An antibody Fv against the FKBP-type domain of trigger factor

The starting design was an antibody Fv of 240 residues, with a heavy chain (HC) and a light chain (LC). Its target was the FKBP-type PPIase domain of Streptomyces avermitilis trigger factor. All structures and effects described here were computed, and none came from a binding measurement.

Target sequence: GDVVTLDLEAKVDGEVLEDGVAEGVSYTIGSGELLDGIDDAVKGLEAGGETTFTSELKGGSAAGKEAEVTVKVSQVAARELP

Starting design: VH: QVQLQESGPGLVKPSETLSLTCTVSGGSISSEYYLWGWIRQPPGKGLEWIGSIDYSGSTYYNPSLKSRVTISVDTSKNQFSLKMNSMTAADTAVYYCARLEREELAFGLKSSQGYPAYWGQGTLVTVSS VL: QSALTQPPSVSGAPGQRVAISCTGSSASGVRYRLMHWYQQLPRTAPKLLIYGSSKRPSGVPDRFSGSQSGTSASLVITGLQPEDEADYFCQSTRVRNNAIVFGTGTKVTVL

Co-folded model of the target and the binder:
Amino acid sequence: GDVVTLDLEAKVDGEVLEDGVAEGVSYTIGSGELLDGIDDAVKGLEAGGETTFTSELKGGSAAGKEAEVTVKVSQVAARELP
Amino acid sequence: QVQLQESGPGLVKPSETLSLTCTVSGGSISSEYYLWGWIRQPPGKGLEWIGSIDYSGSTYYNPSLKSRVTISVDTSKNQFSLKMNSMTAADTAVYYCARLEREELAFGLKSSQGYPAYWGQGTLVTVSS
Amino acid sequence: QSALTQPPSVSGAPGQRVAISCTGSSASGVRYRLMHWYQQLPRTAPKLLIYGSSKRPSGVPDRFSGSQSGTSASLVITGLQPEDEADYFCQSTRVRNNAIVFGTGTKVTVL
Repeated sequence: GDVVTLDLEAKVDGEVLEDGVAEGVSYTIGSGELLDGIDDAVKGLEAGGETTFTSELKGGSAAGKEAEVTVKVSQVAARELP
Repeated sequence: QVQLQESGPGLVKPSETLSLTCTVSGGSISSEYYLWGWIRQPPGKGLEWIGSIDYSGSTYYNPSLKSRVTISVDTSKNQFSLKMNSMTAADTAVYYCARLEREELAFGLKSSQGYPAYWGQGTLVTVSS
Repeated sequence: QSALTQPPSVSGAPGQRVAISCTGSSASGVRYRLMHWYQQLPRTAPKLLIYGSSKRPSGVPDRFSGSQSGTSASLVITGLQPEDEADYFCQSTRVRNNAIVFGTGTKVTVL
């Protein structure tokens, strides 16, 4: 899958979490190494594209809680194989 | 347990370059789980972060100092180093090296930066003619 | 100017409760990660006291506690002991540029 650079923001009960902001995250689409639902959320987005989805947080102060996650695609690059 | 030890000159003349080395024992400097940082404290004053370096060689620098600072790693010696150019009396301080622990983020990721969890003893550097 | 502001000093008698605030600037979209706290005894290196807003490393007594809401954090010491007389610093990371920022520091005096 393609490699994207993402900015992420999580809200729980309408409040942005202090540990719920990440910028410049490199993610391989389809890898399963990030939030559930992220692949569907970024599907078809181009650089600068943004969407919001609901997912259960996998870590941090609110691990296990459902959050409203906003994702923005900063860059899209094809993955190079070794 | 990891141990960190600063080494270098205690006295530097104005306009000269400070060069310090931190020797790491009880852990590998190449570990992807940590960053390695320099922090200083002028006598009787607060703490100021200078910069950090990770296992891949990526660096972060305090914007107020970055024009004068270089941090590097020597994996063969399990050491990381600080160079700071153009020293002045205002740079007199205790210099600490530290191992930084990455923060766990809500997304199951580790942050790019860390917080200084383990500190060296510190070394006083005086800038005097 | 300074990113994290603390009171210069607080004091209490043995057994009492003291609280140290740490407040980040809310200007211009400034964001911080979780707050960490350090104890610095005289002529020693800082020691991690609280990390991730409220977690205690092994060996730190439960009379030390931390909390955070937004850019404001608090360290509370209950059952104040003479050995708690030290400087205390909060610390966080600016999200935008990953810059580590320390608080201005608080001297705790045990009366």

Numbering is sequential along each chain, and residues without an HC or LC label belong to the target. In the starting model, HC Phe107 of CDR-H3 lay among target Leu8, Glu9, Ala10, Gly20, Val21, Ala22 and Leu35. Its neighbour HC Ala106 touched Leu57 and made backbone-to-backbone hydrogen bonds with Asp19, Lys58 and Gly59. HC Glu104 rested against Gly59, HC Leu105 against Asp19, and HC Leu109 against Val25 and Leu34.

From CDR-L1, LC Arg31 formed a salt bridge with Glu9, LC Arg33 hydrogen-bonded to the Val21 backbone, and LC Leu34 touched Asp19. LC Val95 of CDR-L3 met Val21, and the backbone of framework residue LC Gly70 hydrogen-bonded to Glu18. Each design below was made from, and compared with, the best design so far.

Design 1. HC L105F ranked lower than the starting design. The leucine in CDR-H3 had lain against target Asp19, and with phenylalanine the complex could not be modelled reliably. A rigid aromatic ring may be hard to accommodate beside this acidic loop, although there were no new contacts from which to judge.

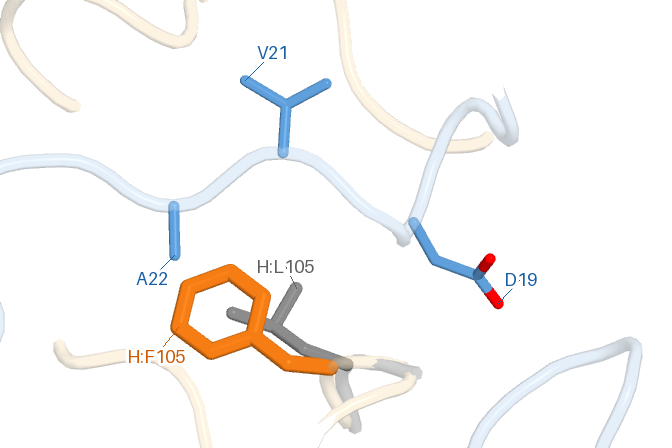
HC L105F near target Asp19, Val21 and Ala22, with the old side chain in gray, the new one in orange and target residues in blue. Dashes in these pictures mark polar contacts in a single prediction; the discussion ignores those that don't recur across predictions.

Design 2. HC L109V was predicted to be neutral. Leucine had reached both Val25 and Leu34 of the target, whereas the shorter valine only grazed Leu34. HC Leu105 meanwhile gained a contact with Ala22, which may have offset the loss. The change was not kept.

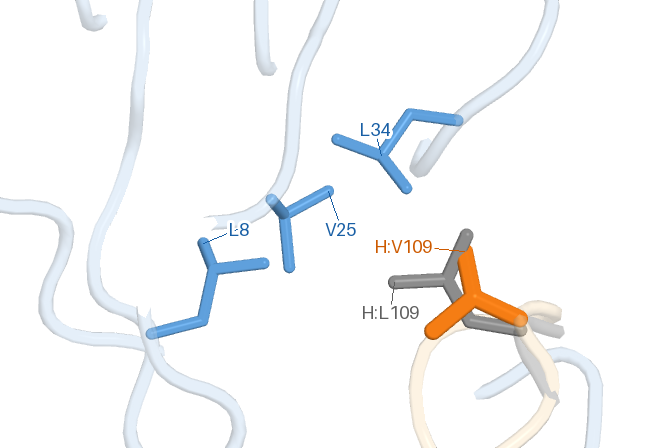
HC L109V with target Leu8, Val25 and Leu34.

Design 3. LC R33H ranked about level with the starting design. Histidine lost the arginine's hydrogen bond to the Val21 backbone and made only faint contact with that residue, while LC Val95 picked up Glu23. The hydrogen bond therefore appeared dispensable in this setting, and the starting design remained the best so far.

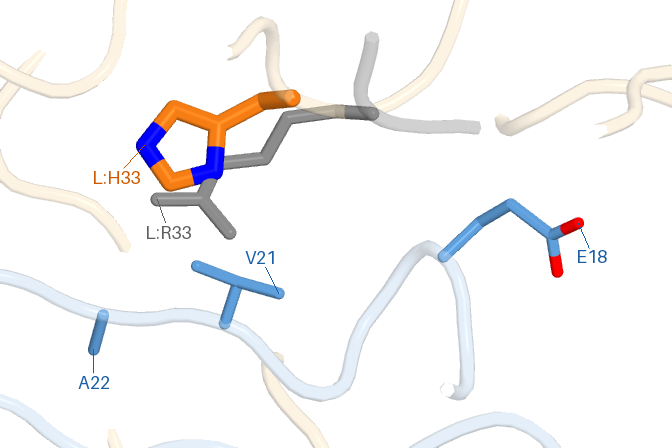
LC R33H with target Glu18, Val21 and Ala22.

Design 4. HC L105R was expected to reduce affinity. A positive charge might seem a good match for Asp19, which the leucine had touched, but no dependable binding arrangement emerged. Together with design 1, this suggested that the position suits a moderate aliphatic side chain better than a larger one, whether aromatic or charged.

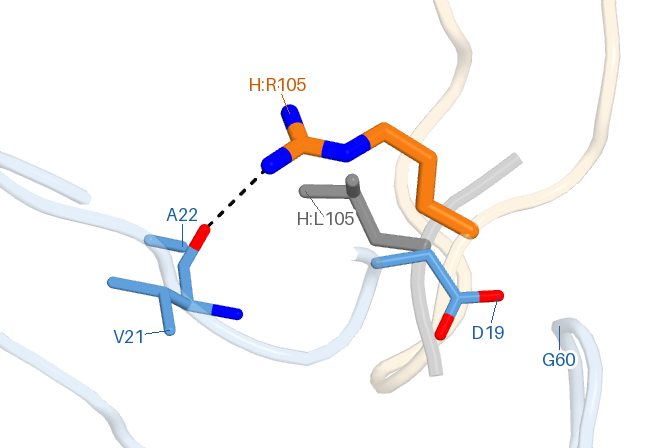
HC L105R with target Asp19, Val21, Ala22 and Gly60.

Design 5. HC F107V was predicted to be strongly deleterious. The phenylalanine ring had occupied a largely nonpolar pocket lined by Leu8, Ala10, Val21, Ala22 and Leu35, and without it the Fv could not be placed with confidence. Valine is also hydrophobic, but it is much shorter and probably left much of that space empty.

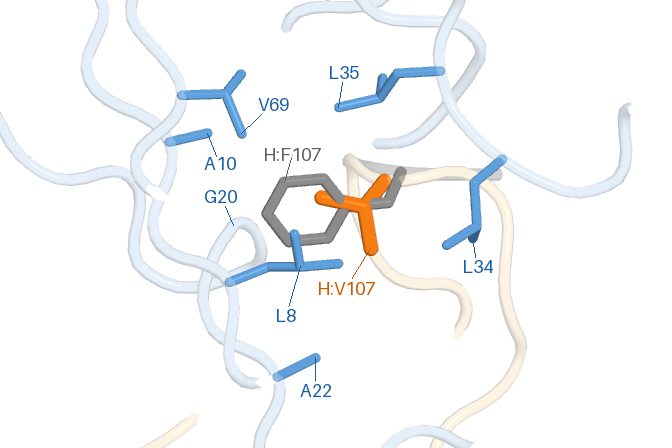
HC F107V with target residues including Leu8, Ala10, Ala22 and Leu35.

Design 6. LC L34P was expected to enhance affinity and became the best design so far. Where leucine had touched only Asp19, proline lay against both Glu18 and Asp19, and LC Val95 exchanged its contact with Val21 for one with Glu23. Proline is compact and restricts the backbone, so it may have held CDR-L1 in a shape that fitted this target loop.

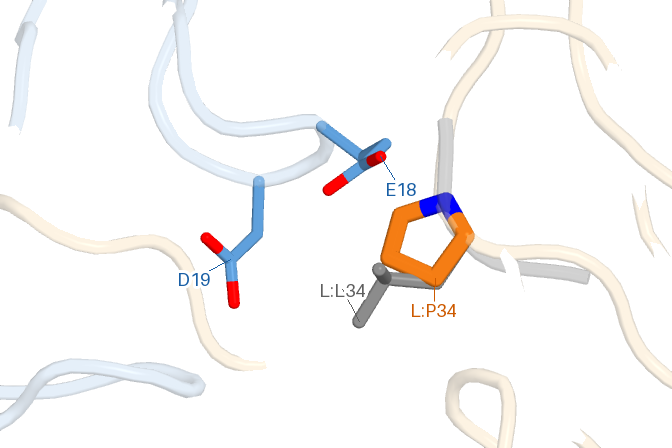
LC L34P with target Glu18 and Asp19.

Design 7. LC Y32D ranked lower than design 6. The tyrosine in CDR-L1 had only brushed Glu18. Aspartate lay against Glu18 and Asp19 and hydrogen-bonded to the Glu18 backbone, while its own backbone bonded to Ser61, but it also brought a negative charge close to that of Glu18. The Fv shifted on the target, giving HC Glu104 and HC Leu105 new interactions along the Lys58 to Gly60 loop. In exchange, HC Ala106 lost its backbone bond to Asp19, and LC Arg31 lost both its salt bridge with Glu9 and a contact with Val21. Charge repulsion and these losses plausibly outweighed the gains.

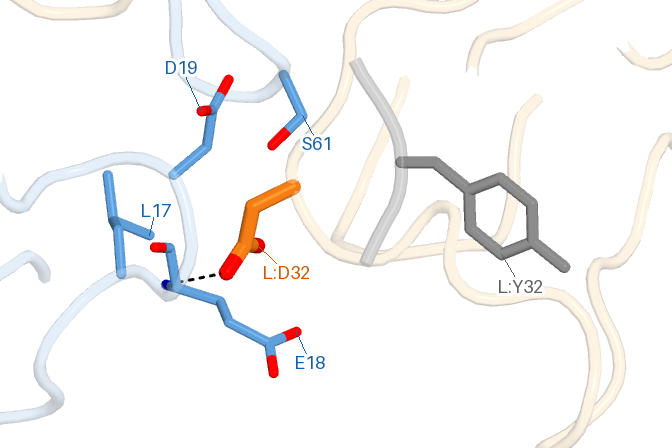
LC Y32D with target Leu17, Glu18, Asp19 and Ser61, the old binder laid onto the new pose.

Design 8. HC F107A ranked far below the best design so far. Alanine left only a methyl group in place of the ring that had spanned the pocket from Leu8 to Ala22 and Leu35, and the model gave no trustworthy complex. As in design 5, the likely cause was the loss of buried nonpolar surface.

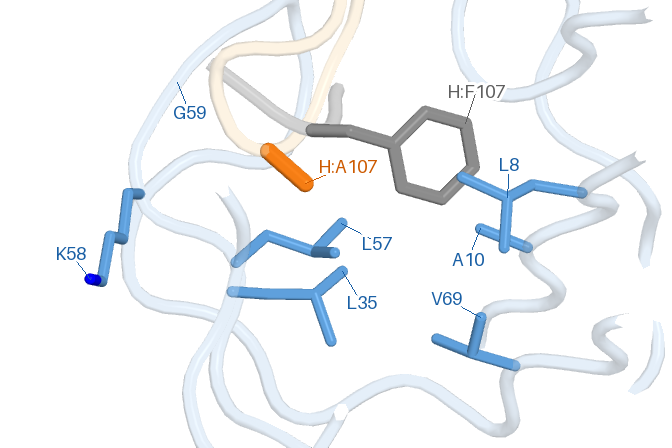
HC F107A with target residues including Leu8, Ala10, Leu35 and Val69.

Design 9. LC R33L/P34F was expected to reduce affinity sharply. It removed both the arginine that bonded to the Val21 backbone and the proline that rested on Glu18 and Asp19, and the position of the Fv became uncertain. Bulky hydrophobic groups may fit poorly along this acidic stretch, but the effects of the two changes could not be separated.

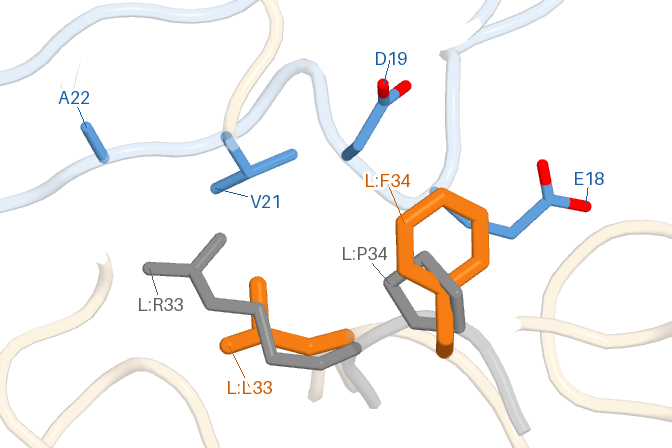
LC R33L/P34F with target Glu18, Asp19, Val21 and Ala22.

Design 10. LC R33H, now made alongside LC Pro34, was predicted to be beneficial and was carried forward. The hydrogen bond to the Val21 backbone was again lost, and histidine only skimmed Glu18 and Val21. LC Gly70 also lost its bond to Glu18. The gains lay in CDR-L3, where LC Val95 added contacts with Val21 and Ala22 and LC Arg96 formed a salt bridge with Glu23. The smaller residue may have let CDR-L3 settle against this target strand. Since the same change was neutral in design 3, its value appeared to depend on the neighbouring proline.

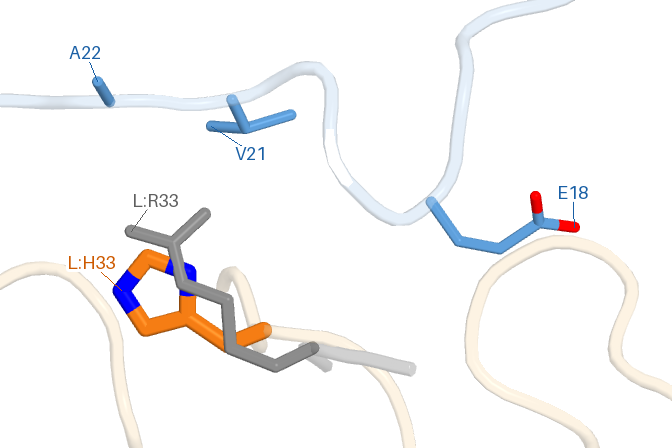
LC R33H with target Glu18, Val21 and Ala22.

Design 11. HC F107V, repeated on design 10, was predicted to be deleterious. This time the complex could be modelled, and valine kept Leu8, Gly20 and Leu35 but no longer reached Glu9, Ala10, Val21 or Ala22. HC Ala106 lost its backbone bonds to Lys58 and Gly59, although it gained a contact with Asp19 and LC Gly70 recovered its bond to Glu18. The ring thus seemed both to fill the pocket and to hold the adjacent backbone in register.

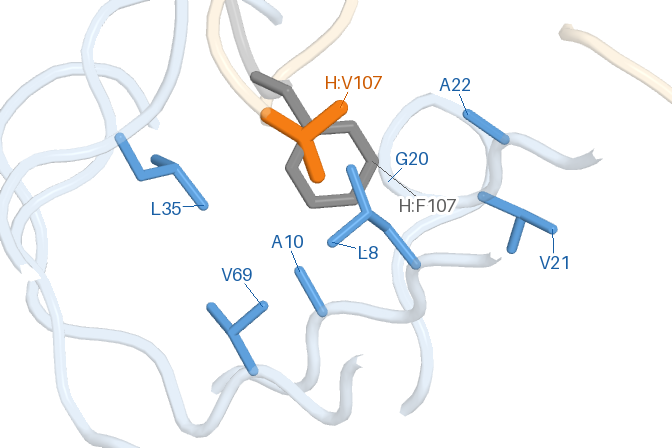
HC F107V with target residues including Leu8, Gly20, Val21, Ala22 and Leu35.

Design 12. LC V95I left predicted affinity essentially unchanged. Valine had touched Val21, Ala22 and Glu23, and isoleucine retained Val21 and Glu23 but not Ala22. The extra carbon apparently offered no advantage on this strand, and valine was kept.

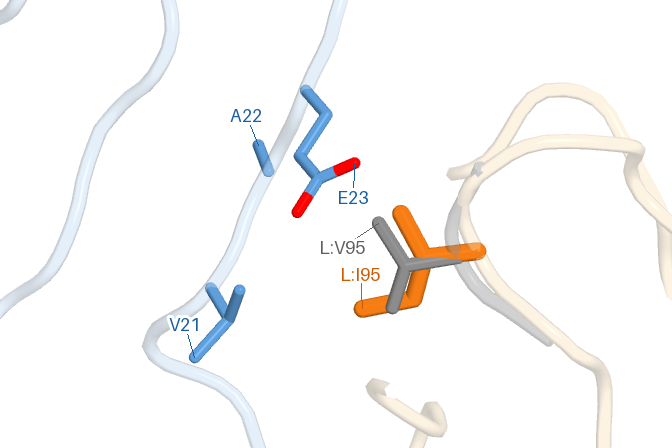
LC V95I with target Val21, Ala22 and Glu23.

Design 13. HC E103F/L109V ranked higher and became the best design so far. HC position 103 made no persistent target contact as either glutamate or phenylalanine, and HC Val109 kept Leu34 while giving up Val25. Elsewhere, HC Glu104 came against Gly59 and hydrogen-bonded to the Gly60 backbone, and LC His33 formed a hydrogen bond to the Val21 backbone. Removing a negative charge near an acidic target, or subtly reshaping CDR-H3, could account for the result. HC L109V had been neutral in design 2, but on a different background, so neither change could be credited alone.

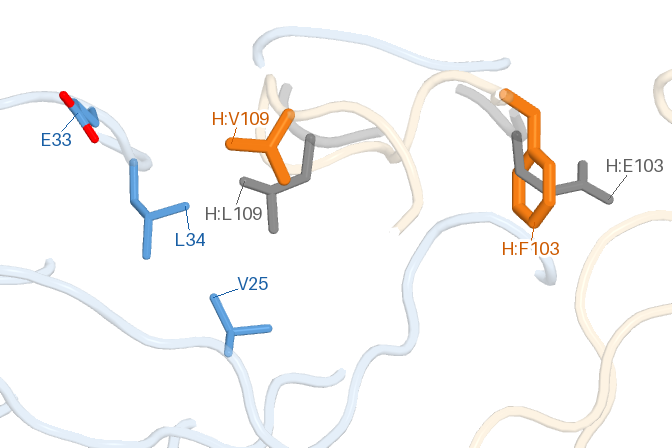
HC E103F/L109V with target Val25, Glu33 and Leu34.

Design 14. The combination of HC A106W and LC R31G was predicted to be highly deleterious. The alanine had sat against Leu57 with its backbone bonded to Asp19, Lys58 and Gly59, and the arginine had paired with Glu9. No convincing complex was obtained after the changes. Tryptophan may have been too large for the space between the target loops, and glycine could not form the salt bridge; either or both could have been responsible.

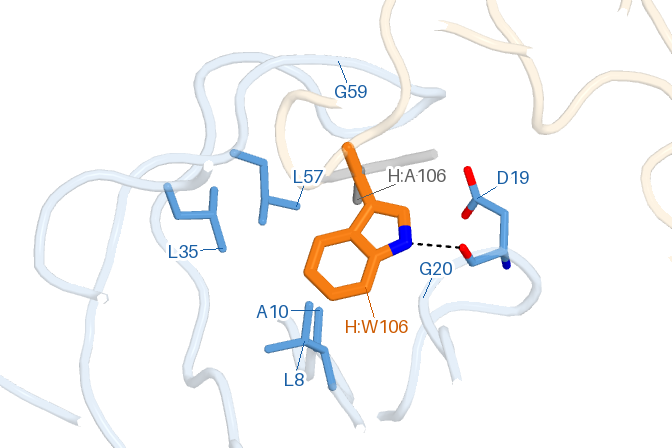
HC A106W with target residues including Asp19, Gly20, Leu57 and Gly59.

Design 15. LC S28N/I100V was predicted to be neutral. Neither position, the first in CDR-L1 and the second in CDR-L3, made lasting contact with the target before or after, consistent with the lack of effect. The changes were not kept.

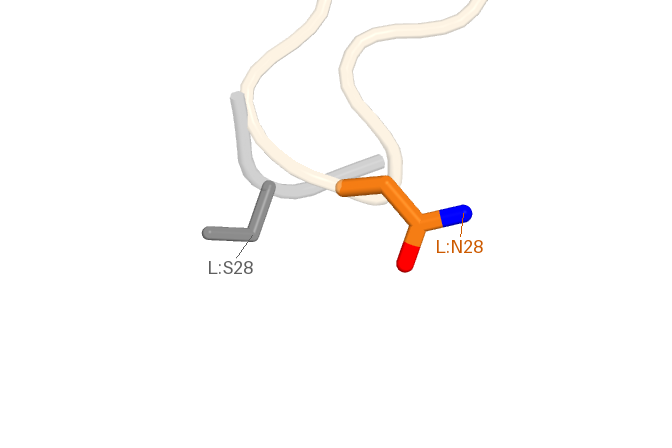
LC S28N, with no target residue close enough to be drawn.

Design 13 was the best overall, combining HC E103F/L109V with LC R33H/L34P. It ranked far higher than the starting design, although its interface was predicted with only moderate confidence.

Final design: VH: QVQLQESGPGLVKPSETLSLTCTVSGGSISSEYYLWGWIRQPPGKGLEWIGSIDYSGSTYYNPSLKSRVTISVDTSKNQFSLKMNSMTAADTAVYYCARLERFELAFGVKSSQGYPAYWGQGTLVTVSS VL: QSALTQPPSVSGAPGQRVAISCTGSSASGVRYHPMHWYQQLPRTAPKLLIYGSSKRPSGVPDRFSGSQSGTSASLVITGLQPEDEADYFCQSTRVRNNAIVFGTGTKVTVL

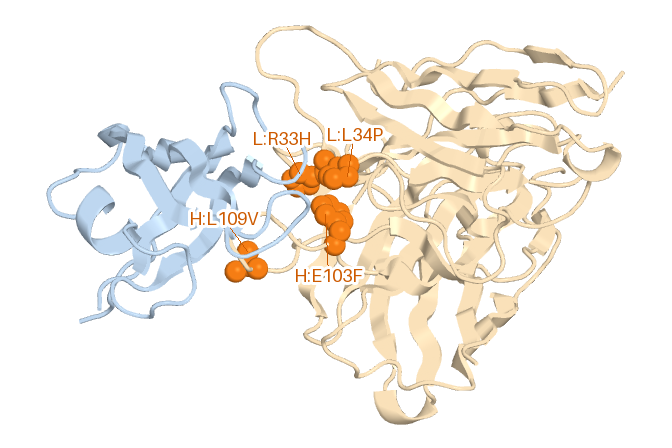
The final complex, with the target in pale blue, the binder in pale orange and side chains that differ from the start as orange spheres.

For this target, the predictions favored above all a large hydrophobic side chain, phenylalanine among those tried, at HC position 107 to fill the pocket around Leu8, Ala10, Ala22 and Leu35. Beside it, the best design retained a small HC Ala106, bonded through its backbone to Asp19, Lys58 and Gly59, with HC Leu105 against Asp19 and HC Glu104 reaching Gly60. Valine sufficed at HC position 109. On the light chain, the predictions favored Pro34 against target Glu18 and Asp19, combined with His33 at target Val21. LC Arg31 supplied a positive partner for Glu9, and a branched aliphatic residue at LC position 95 suited the Val21 to Glu23 strand.

The predictions argued against shrinking HC Phe107, placing phenylalanine or arginine at HC position 105, and adding negative charge beside Glu18. They also disfavored LC R33L/P34F and HC A106W with LC R31G, each assessed only as a pair.